Researcher: The binder covers a mostly helical surface of archaeal cytidylate kinase, where aromatic and aliphatic side chains lie among charged ones.

The target sequence is: MMRVAVSGMTGCGATTVTKIVAGRLRLKRINYTFHDLARERGIPFSKLQFDKIEREFPKWDLLLDGKQVARVAKAKQCIVGSRLAVWLDGAVAKKLKKRVKIDAKFWLEVPLRVRAKRVAKREKKPFSQALRETALRDKNNAARYKKLYGIDVRKKPRGTITIDAERLDAKGVADAIVRKVKK

The starting minibinder, 71 residues long, is: SKTLEGLEIFLQGNFKKGQETVERVIDDPTPEQIAFLERKAEEAPSANVRNYAKFVLAMIDEQQEEKAAQQ

Folding the sequences together gives this model.
């Protein structure tokens, strides 16, 4: 069995990296989020509506995270890239009274300024705006997951392999992960 | 009924007042409550109301699926 988890702060590249790794290792990519549910159900929420639901209806997060844990446990050969991925078999599973094991956990270490530059390029906005938004997203995520699971998502859990991703693109980060998984 | 009034409050965006009602409906919906939500999802004049109704219906489906998987 090979269940891989990849996490990091806003703009670390976990989504793109997990797509590449999934292709190379033939892992099922499990990434069921509130946005995926809305898309599958044809719910054309605005960004403001997504933000309002996430802020004001946190029990929704618990249901989706339960679905995520169950799908990871069933898949046996999968990769998850998300803010919570490296905690799915720890604090998340404990809170939800579920069982799952993650075989390899990776943390993409990228300084805030570098993550903000990547966000600015991707979203085609000024760096100063991207910096403020990136930091705010990190702060809001930390507050949310402390409330839901009692964890600090800014600090990787024990047994998580750090990938220094400051100077690597998504392909280079994916190569590093693949080398460590194959070893 | 009071439950349908609570659903309407939530659908209008007042989650503070409507959230407990929506949570109870998601856990144990009646056919009348589902029909009310389906009508709002298709026919409400406000796009926001239609979207929140679709959201509650989706949560009902996910919760029912989760309960079935745990049996």
């Amino acid at each position: 069995m090979m269940r891989v988890a990849v996490s990091g702060m806003t703009g670390c590249g976990a989504t793109t990296v997990t797509k590449i790794v999934a292709g190379r290792l033939r892992l099922k990519r499990i990434n069921y989020t509130f946005h995926d549910l809305a898309r599958e159900r044809g719910i054309p929420f605005s960004k403001l509506q997504f933000d309002k639901i996430e802020r004001e209806f946190p029990k929704w997060d618990l249901l989706l995270d339960g679905k995520q844990v169950a799908r990871v446990a069933k898949a046996k050969q999968c990769i998850v890239g998300s803010r919570l991925a490296v905690w799915l078999d720890g604090a998340v599973a404990k809170k939800l009274k579920k069982r799952v094991k993650i075989d390899a956990k990776f943390w993409l270490e990228v300084p805030l300024r570098v993550r903000a530059k990547r966000v600015a390029k991707r979203e085609k906005k000024p760096f100063s705006q991207a910096l403020r938004e990136t930091a705010l997203r990190d702060k809001n995520n930390a507050a949310r997951y402390k409330k839901l699971y009692g964890i600090d998502v800014r600090k990787k859990p024990r047994g998580t392999i750090t990938i220094d991703a400051e100077r690597l693109d998504a392909k280079g980060v994916a190569d590093a992960i693949v080398r460590k998984v194959k070893k | 009924s009071k439950t349908l009034e609570g659903l309407e409050i939530f659908l209008q965006g007042n989650f503070k007042k409507g959230q407990e009602t929506v949570e109870r409906v998601i856990d144990d919906p009646t056919p009348e409550q589902i029909a009310f939500l389906e009508r709002k999802a298709e026919e409400a004049p406000s796009a926001n109301v239609r979207n929140y109704a679709k959201f509650v219906l989706a949560m009902i489906d996910e919760q029912q699926e989760e309960k079935a998987a745990q049996q």

Modeller: The binder's fourth helix runs across target Phe45, Trp60 and Arg41, while its second helix meets target Lys52, Glu56 and Phe57. Every structure and outcome here is computed, with no measured affinity behind it. Each candidate is compared with its parent, the best design so far.

Researcher: Does predicted binding get worse or better with Leu57Ile/Glu62Ala?

Modeller: Most likely neither. On the binder's fourth helix, position 57 has no steady target contact before or after. Ala62 gives up glutamate's salt bridges to target Arg41 and Lys67, which suggests they are dispensable.

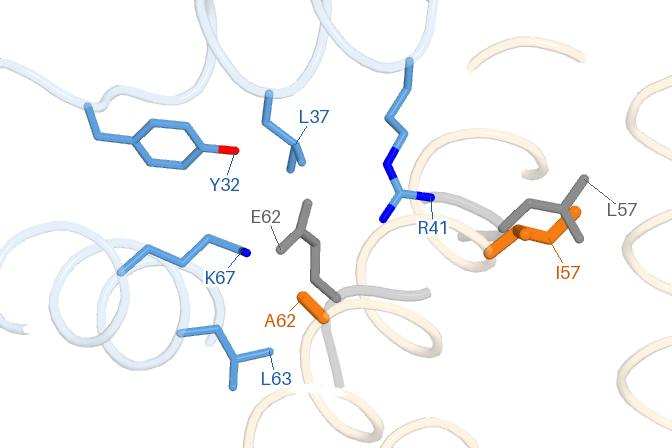
Leu57Ile/Glu62Ala is shown with target Leu37, Arg41 and Lys67, with old side chains gray, new ones orange and target residues blue. Throughout, dashed lines are the polar contacts of just the one model drawn; the description keeps to bonds found in a majority of the models.

Researcher: Tell me what Leu57Phe/Asp61Met does to affinity.

Modeller: It leaves predicted affinity about unchanged. Binder position 57 still finds no lasting partner. Met61 only grazes target Arg41, where aspartate forms a salt bridge, so that bridge also looks optional.

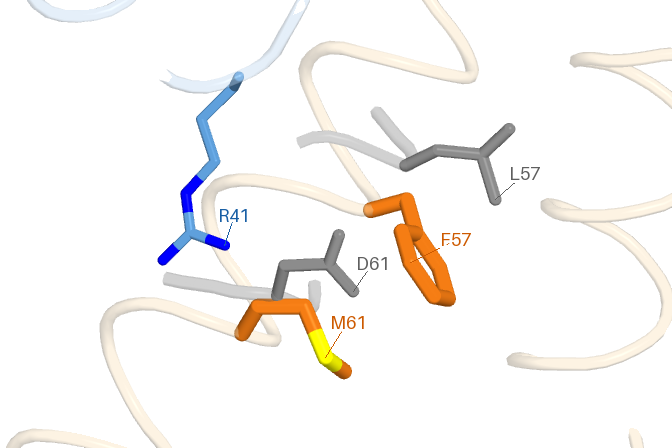
Leu57Phe/Asp61Met is shown with target Arg41.

Researcher: Is Val22Phe/Phe55Tyr a stronger or weaker binder than the parent?

Modeller: Neither, it is predicted to be about on par. On the second helix, Phe22 reaches target Phe57, Trp60 and Leu63, whereas valine just brushes Phe57. On the fourth, Tyr55 keeps target Phe34, Phe45 and Trp60 but trades Phe57 for Leu37 and Ile43. The broader contact brings no evident benefit.

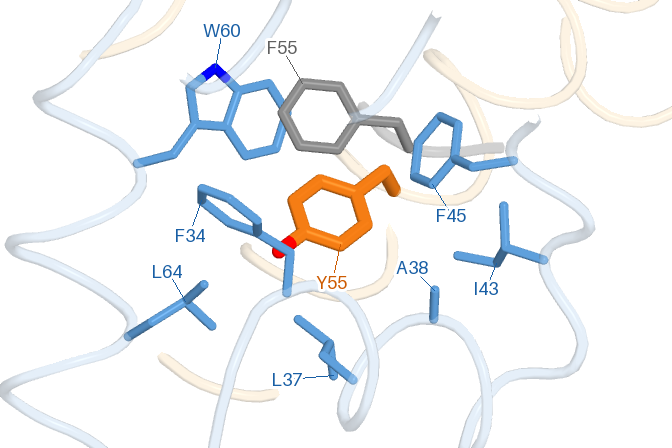
Phe55Tyr is shown among target Phe34, Leu37, Ile43, Phe45 and Trp60.

Researcher: Does binding get worse or better with Asp61Gln/Glu62Gln?

Modeller: Neither, by the prediction. Both glutamines hydrogen-bond to target Arg41, and Gln62 rests against target Leu63 and Lys67. Neutral polar groups appear able to stand in for the salt bridges.

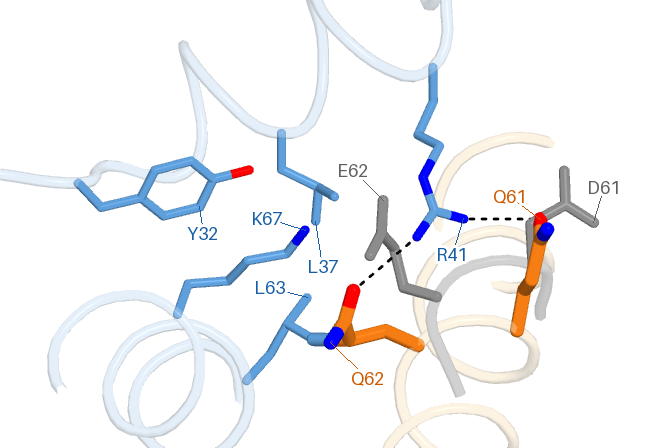
Asp61Gln/Glu62Gln is shown with target Arg41, Leu63 and Lys67.

Researcher: What does Met59Ala do to affinity?

Modeller: Computed affinity stays about the same. Methionine on the fourth helix lies against target Trp60 and Leu63, while alanine hardly reaches Leu63. The contacts don't explain why that loss is tolerated.

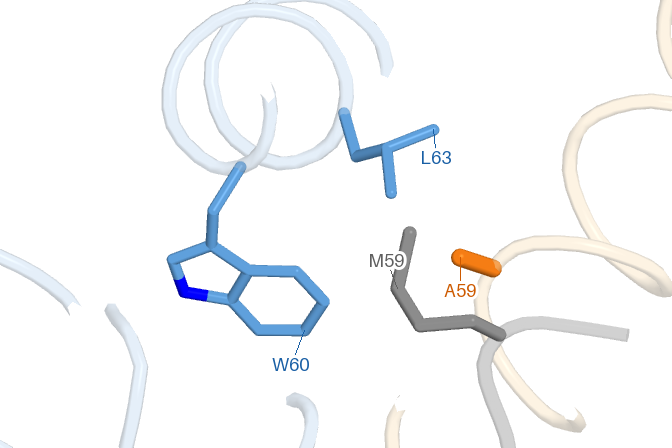
Met59Ala is shown with target Trp60 and Leu63.

Researcher: Is Phe15Trp/Glu62Asp stronger or weaker than the parent?

Modeller: About level, as modelled, so the starting design remains the parent. Trp15, on the second helix, keeps target Lys52, Ile53 and Glu56 and adds Phe57, although binder Phe55 loses that same partner. The shorter Asp62 preserves the bridges to target Arg41 and Lys67.

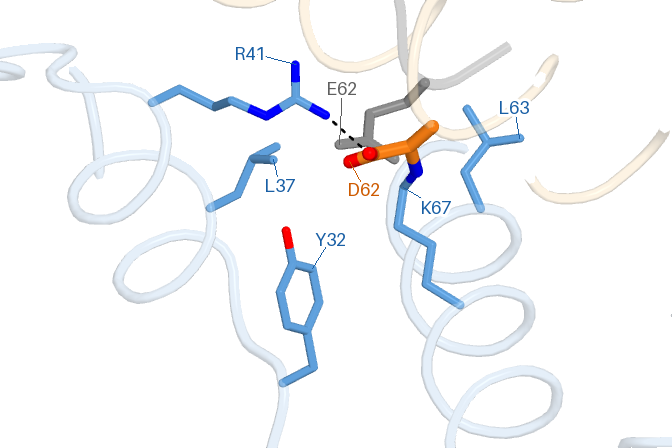
Glu62Asp is shown with target Arg41 and Lys67.

Researcher: Can you tell me whether binding gets worse or better with Phe15Val/Glu65Lys?

Modeller: Better, by the prediction, and this candidate becomes the parent. Val15 exchanges target Ile53 for Phe57, against which binder Val22 now also settles. On the fourth helix, Glu65 only skims target Lys67, while Lys65 sits near target Arg41, a pairing that should repel. Improved packing is the likelier cause, but neither mutation is tested alone.

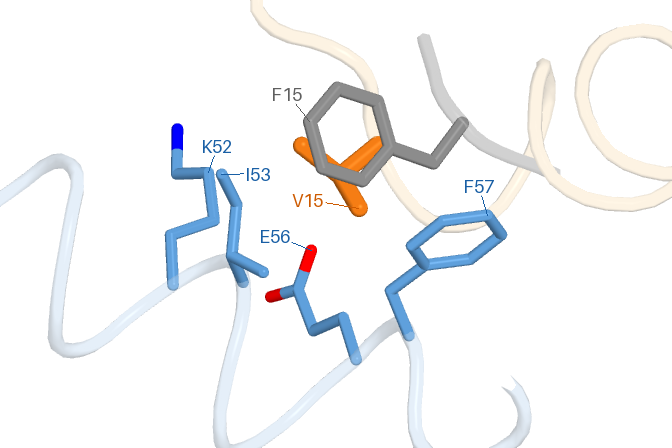
Phe15Val is shown with target Lys52, Ile53, Glu56 and Phe57.

Researcher: Tell me what Gly13Ala/Ala58Glu does to affinity.

Modeller: It lowers predicted affinity. In the binder's loop, Ala13 touches target Lys52 but lacks glycine's backbone hydrogen bond to it. Glu58, on the fourth helix, adds a salt bridge to target Arg41, yet binder Asp61 and Glu62 stop packing against that arginine. The lost bond or crowding could be responsible.

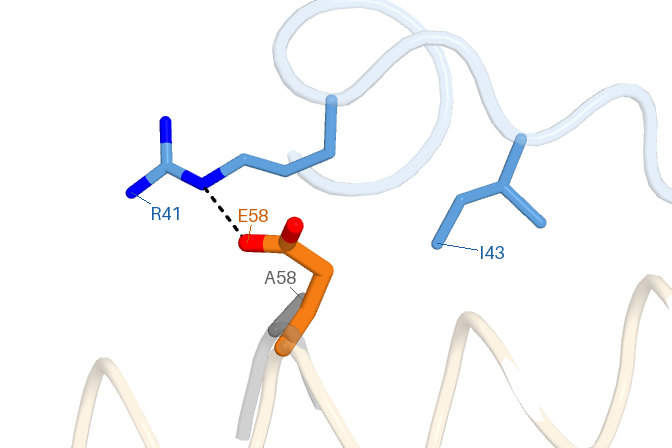
Ala58Glu is shown with target Arg41 and Ile43.

Researcher: Is Gln19Glu/Asp61Lys a stronger or weaker binder than the parent?

Modeller: Weaker, as computed. Glu19, on the second helix, keeps target Phe57 and adds Pro58. Lys61 loses the bridge to target Arg41, and binder Gly13 loses its hydrogen bond. Since neutral replacements at 61 are tolerated, charge repulsion is more plausible than the missing bridge, though Glu19 may contribute.

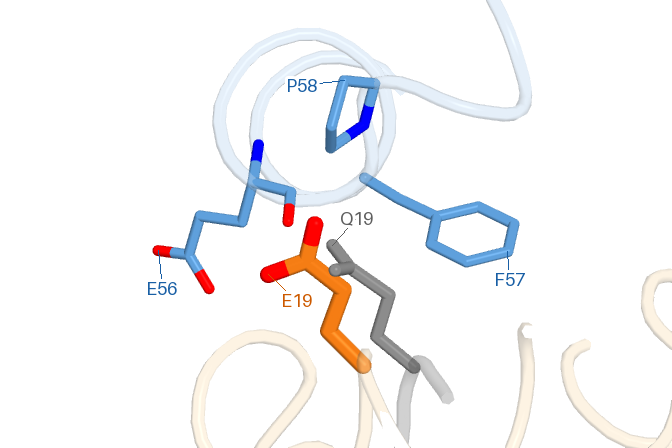
Gln19Glu is shown with target Glu56, Phe57 and Pro58.

Researcher: Does binding get worse or better with Glu62Tyr?

Modeller: Most likely neither, the prediction says. Tyrosine lies against target Leu37 and Lys67 without glutamate's salt bridges, further evidence that binder position 62 needs no charge.

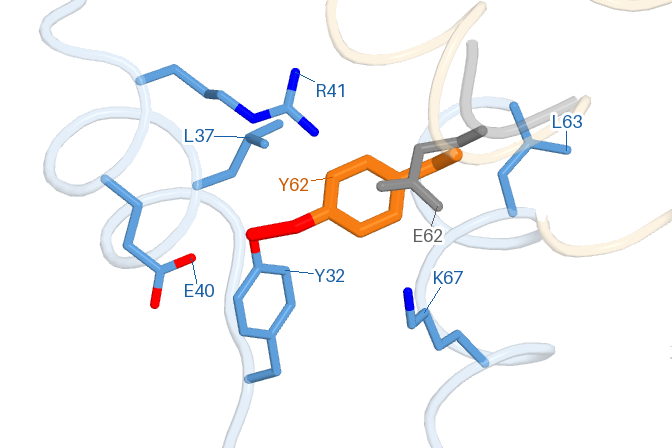
Glu62Tyr is shown with target Leu37, Arg41 and Lys67.

Researcher: What does Val15Ala/Met59Gln do to affinity?

Modeller: It lowers predicted affinity sharply. Ala15 loses target Lys52, and Gln59 loses target Leu37 while staying against Trp60 and Leu63. Alanine at 59 is tolerated in the starting design, so the cost may come from placing a polar amide on a hydrophobic patch, from shrinking position 15, or both.

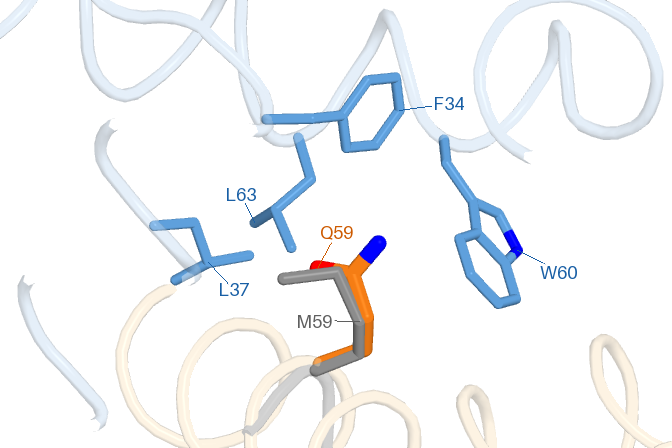
Met59Gln is shown with target Phe34, Leu37, Trp60 and Leu63.

Researcher: Is Val22Ile/Phe55Leu stronger or weaker than the parent?

Modeller: It is predicted to be weaker. Ile22 meets target Phe57 as valine does, but Leu55 loses target Ile53 and Phe57. Binder Asn51 also loses its hydrogen bond to the backbone of target Pro44. With tyrosine tolerated at 55, a ring may fill this aromatic pocket better, though Ile22 could share the blame.

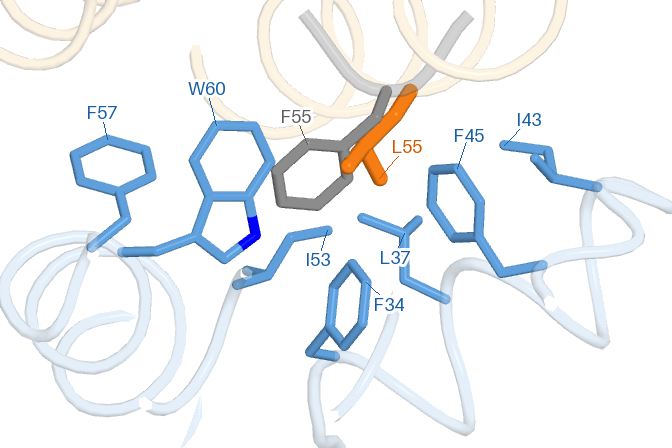
Phe55Leu is shown among target Phe34, Phe45, Ile53, Phe57 and Trp60.

Researcher: Does binding get worse or better with Ile26Phe?

Modeller: Neither is expected. Binder Phe26 keeps target Trp60 and adds Leu63, but backbone hydrogen bonds from binder Gly13 and Asn48 to the target disappear. The gains and losses may cancel.

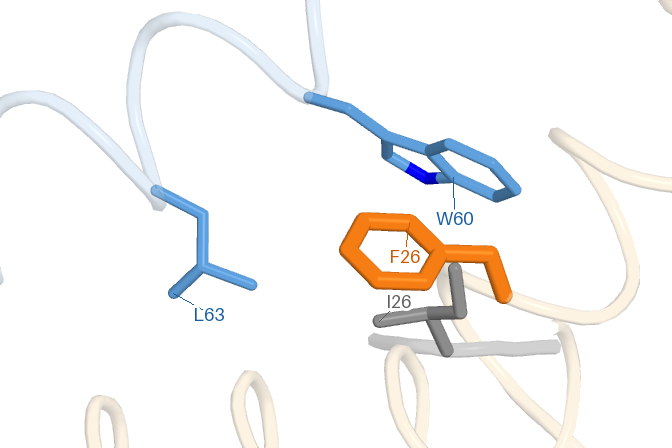
Ile26Phe is shown with target Trp60 and Leu63.

Researcher: Tell me what Lys54Leu does to affinity.

Modeller: It raises predicted affinity, and this candidate becomes the parent. Both side chains reach from the fourth helix to target Ile43, but leucine presumably suits that hydrophobic neighbour better than a charged lysine. Binder Gln63 also gains contact with target Trp60.

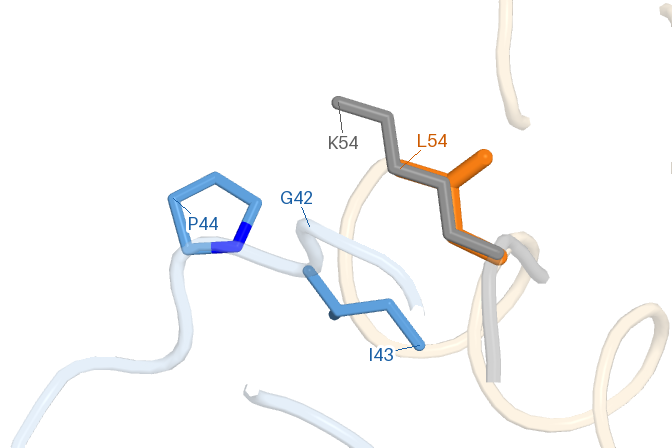
Lys54Leu is shown with target Gly42, Ile43 and Pro44.

Researcher: Is Val15Leu/Ala58Gly a stronger or weaker binder than the parent?

Modeller: Far weaker, as modelled. Leu15 adds target Ile53, while binder Val22 shifts from target Phe57 to Trp60. Gly58 nearly loses alanine's contact with target Arg41, and glycine tends to destabilize helices. Either disturbance could matter, and this pair cannot separate them.

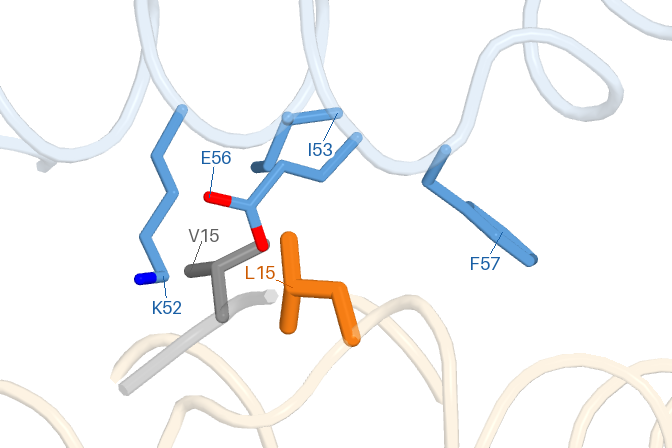
Val15Leu is shown with target Lys52, Ile53, Glu56 and Phe57.

Researcher: Does binding get worse or better with Gln19Lys/Glu66Phe?

Modeller: Better, by the prediction, and both mutations are kept. Lys19 touches target Pro58, as glutamine does in this parent. On the fourth helix, Glu66 scarcely reaches target Leu96, whereas Phe66 nestles against target Leu62, Leu63 and Leu96. Covering those leucines plausibly helps, although Lys19 may contribute.

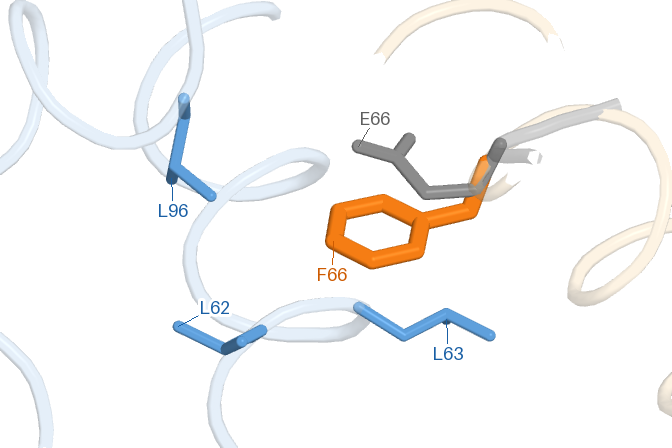
Glu66Phe is shown with target Leu62, Leu63 and Leu96.

Researcher: Which design comes out best overall?

Modeller: The one carrying Phe15Val/Gln19Lys/Lys54Leu/Glu65Lys/Glu66Phe. Its predicted binding is far better than the starting design's, and its interface is modelled with confidence.

Its sequence is: SKTLEGLEIFLQGNVKKGKETVERVIDDPTPEQIAFLERKAEEAPSANVRNYALFVLAMIDEQQKFKAAQQ

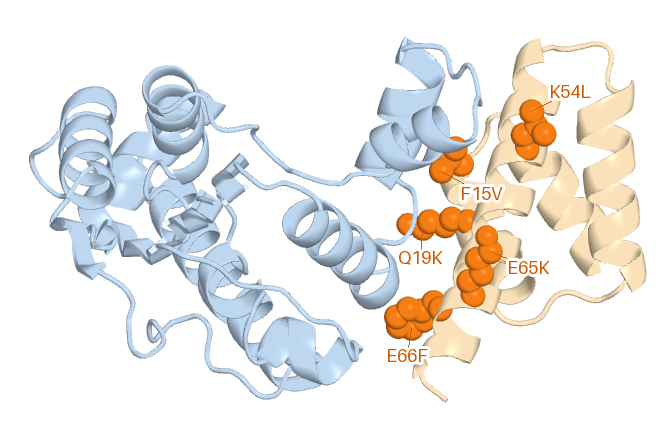
The final complex shows the target in pale blue and the binder in pale orange, with side chains that differ from the start as orange spheres.

Researcher: What does this target want from a binder?

Modeller: The predictions favor well-fitted hydrophobic contact. The clearest case is binder Leu54 against target Ile43. Paired mutations also point to an aromatic ring at binder 55 beside target Phe34 and Phe45, phenylalanine at 66 on the target's leucines, valine at 15 against target Phe57, and alanine at 58 by target Arg41. The best design retains hydrogen bonds from binder Gly13 to target Lys52, and from binder Asn51 to target Pro44 and Gln49.

The salt bridges at binder 61 and 62 look replaceable, and extra bulk at 22 or 26 shows no benefit. With the caution that each comes from a paired mutation, the predictions favor avoiding alanine at binder 13, alanine or leucine at 15, glutamate at 19, isoleucine at 22, leucine at 55, glycine or glutamate at 58, glutamine at 59 and lysine at 61.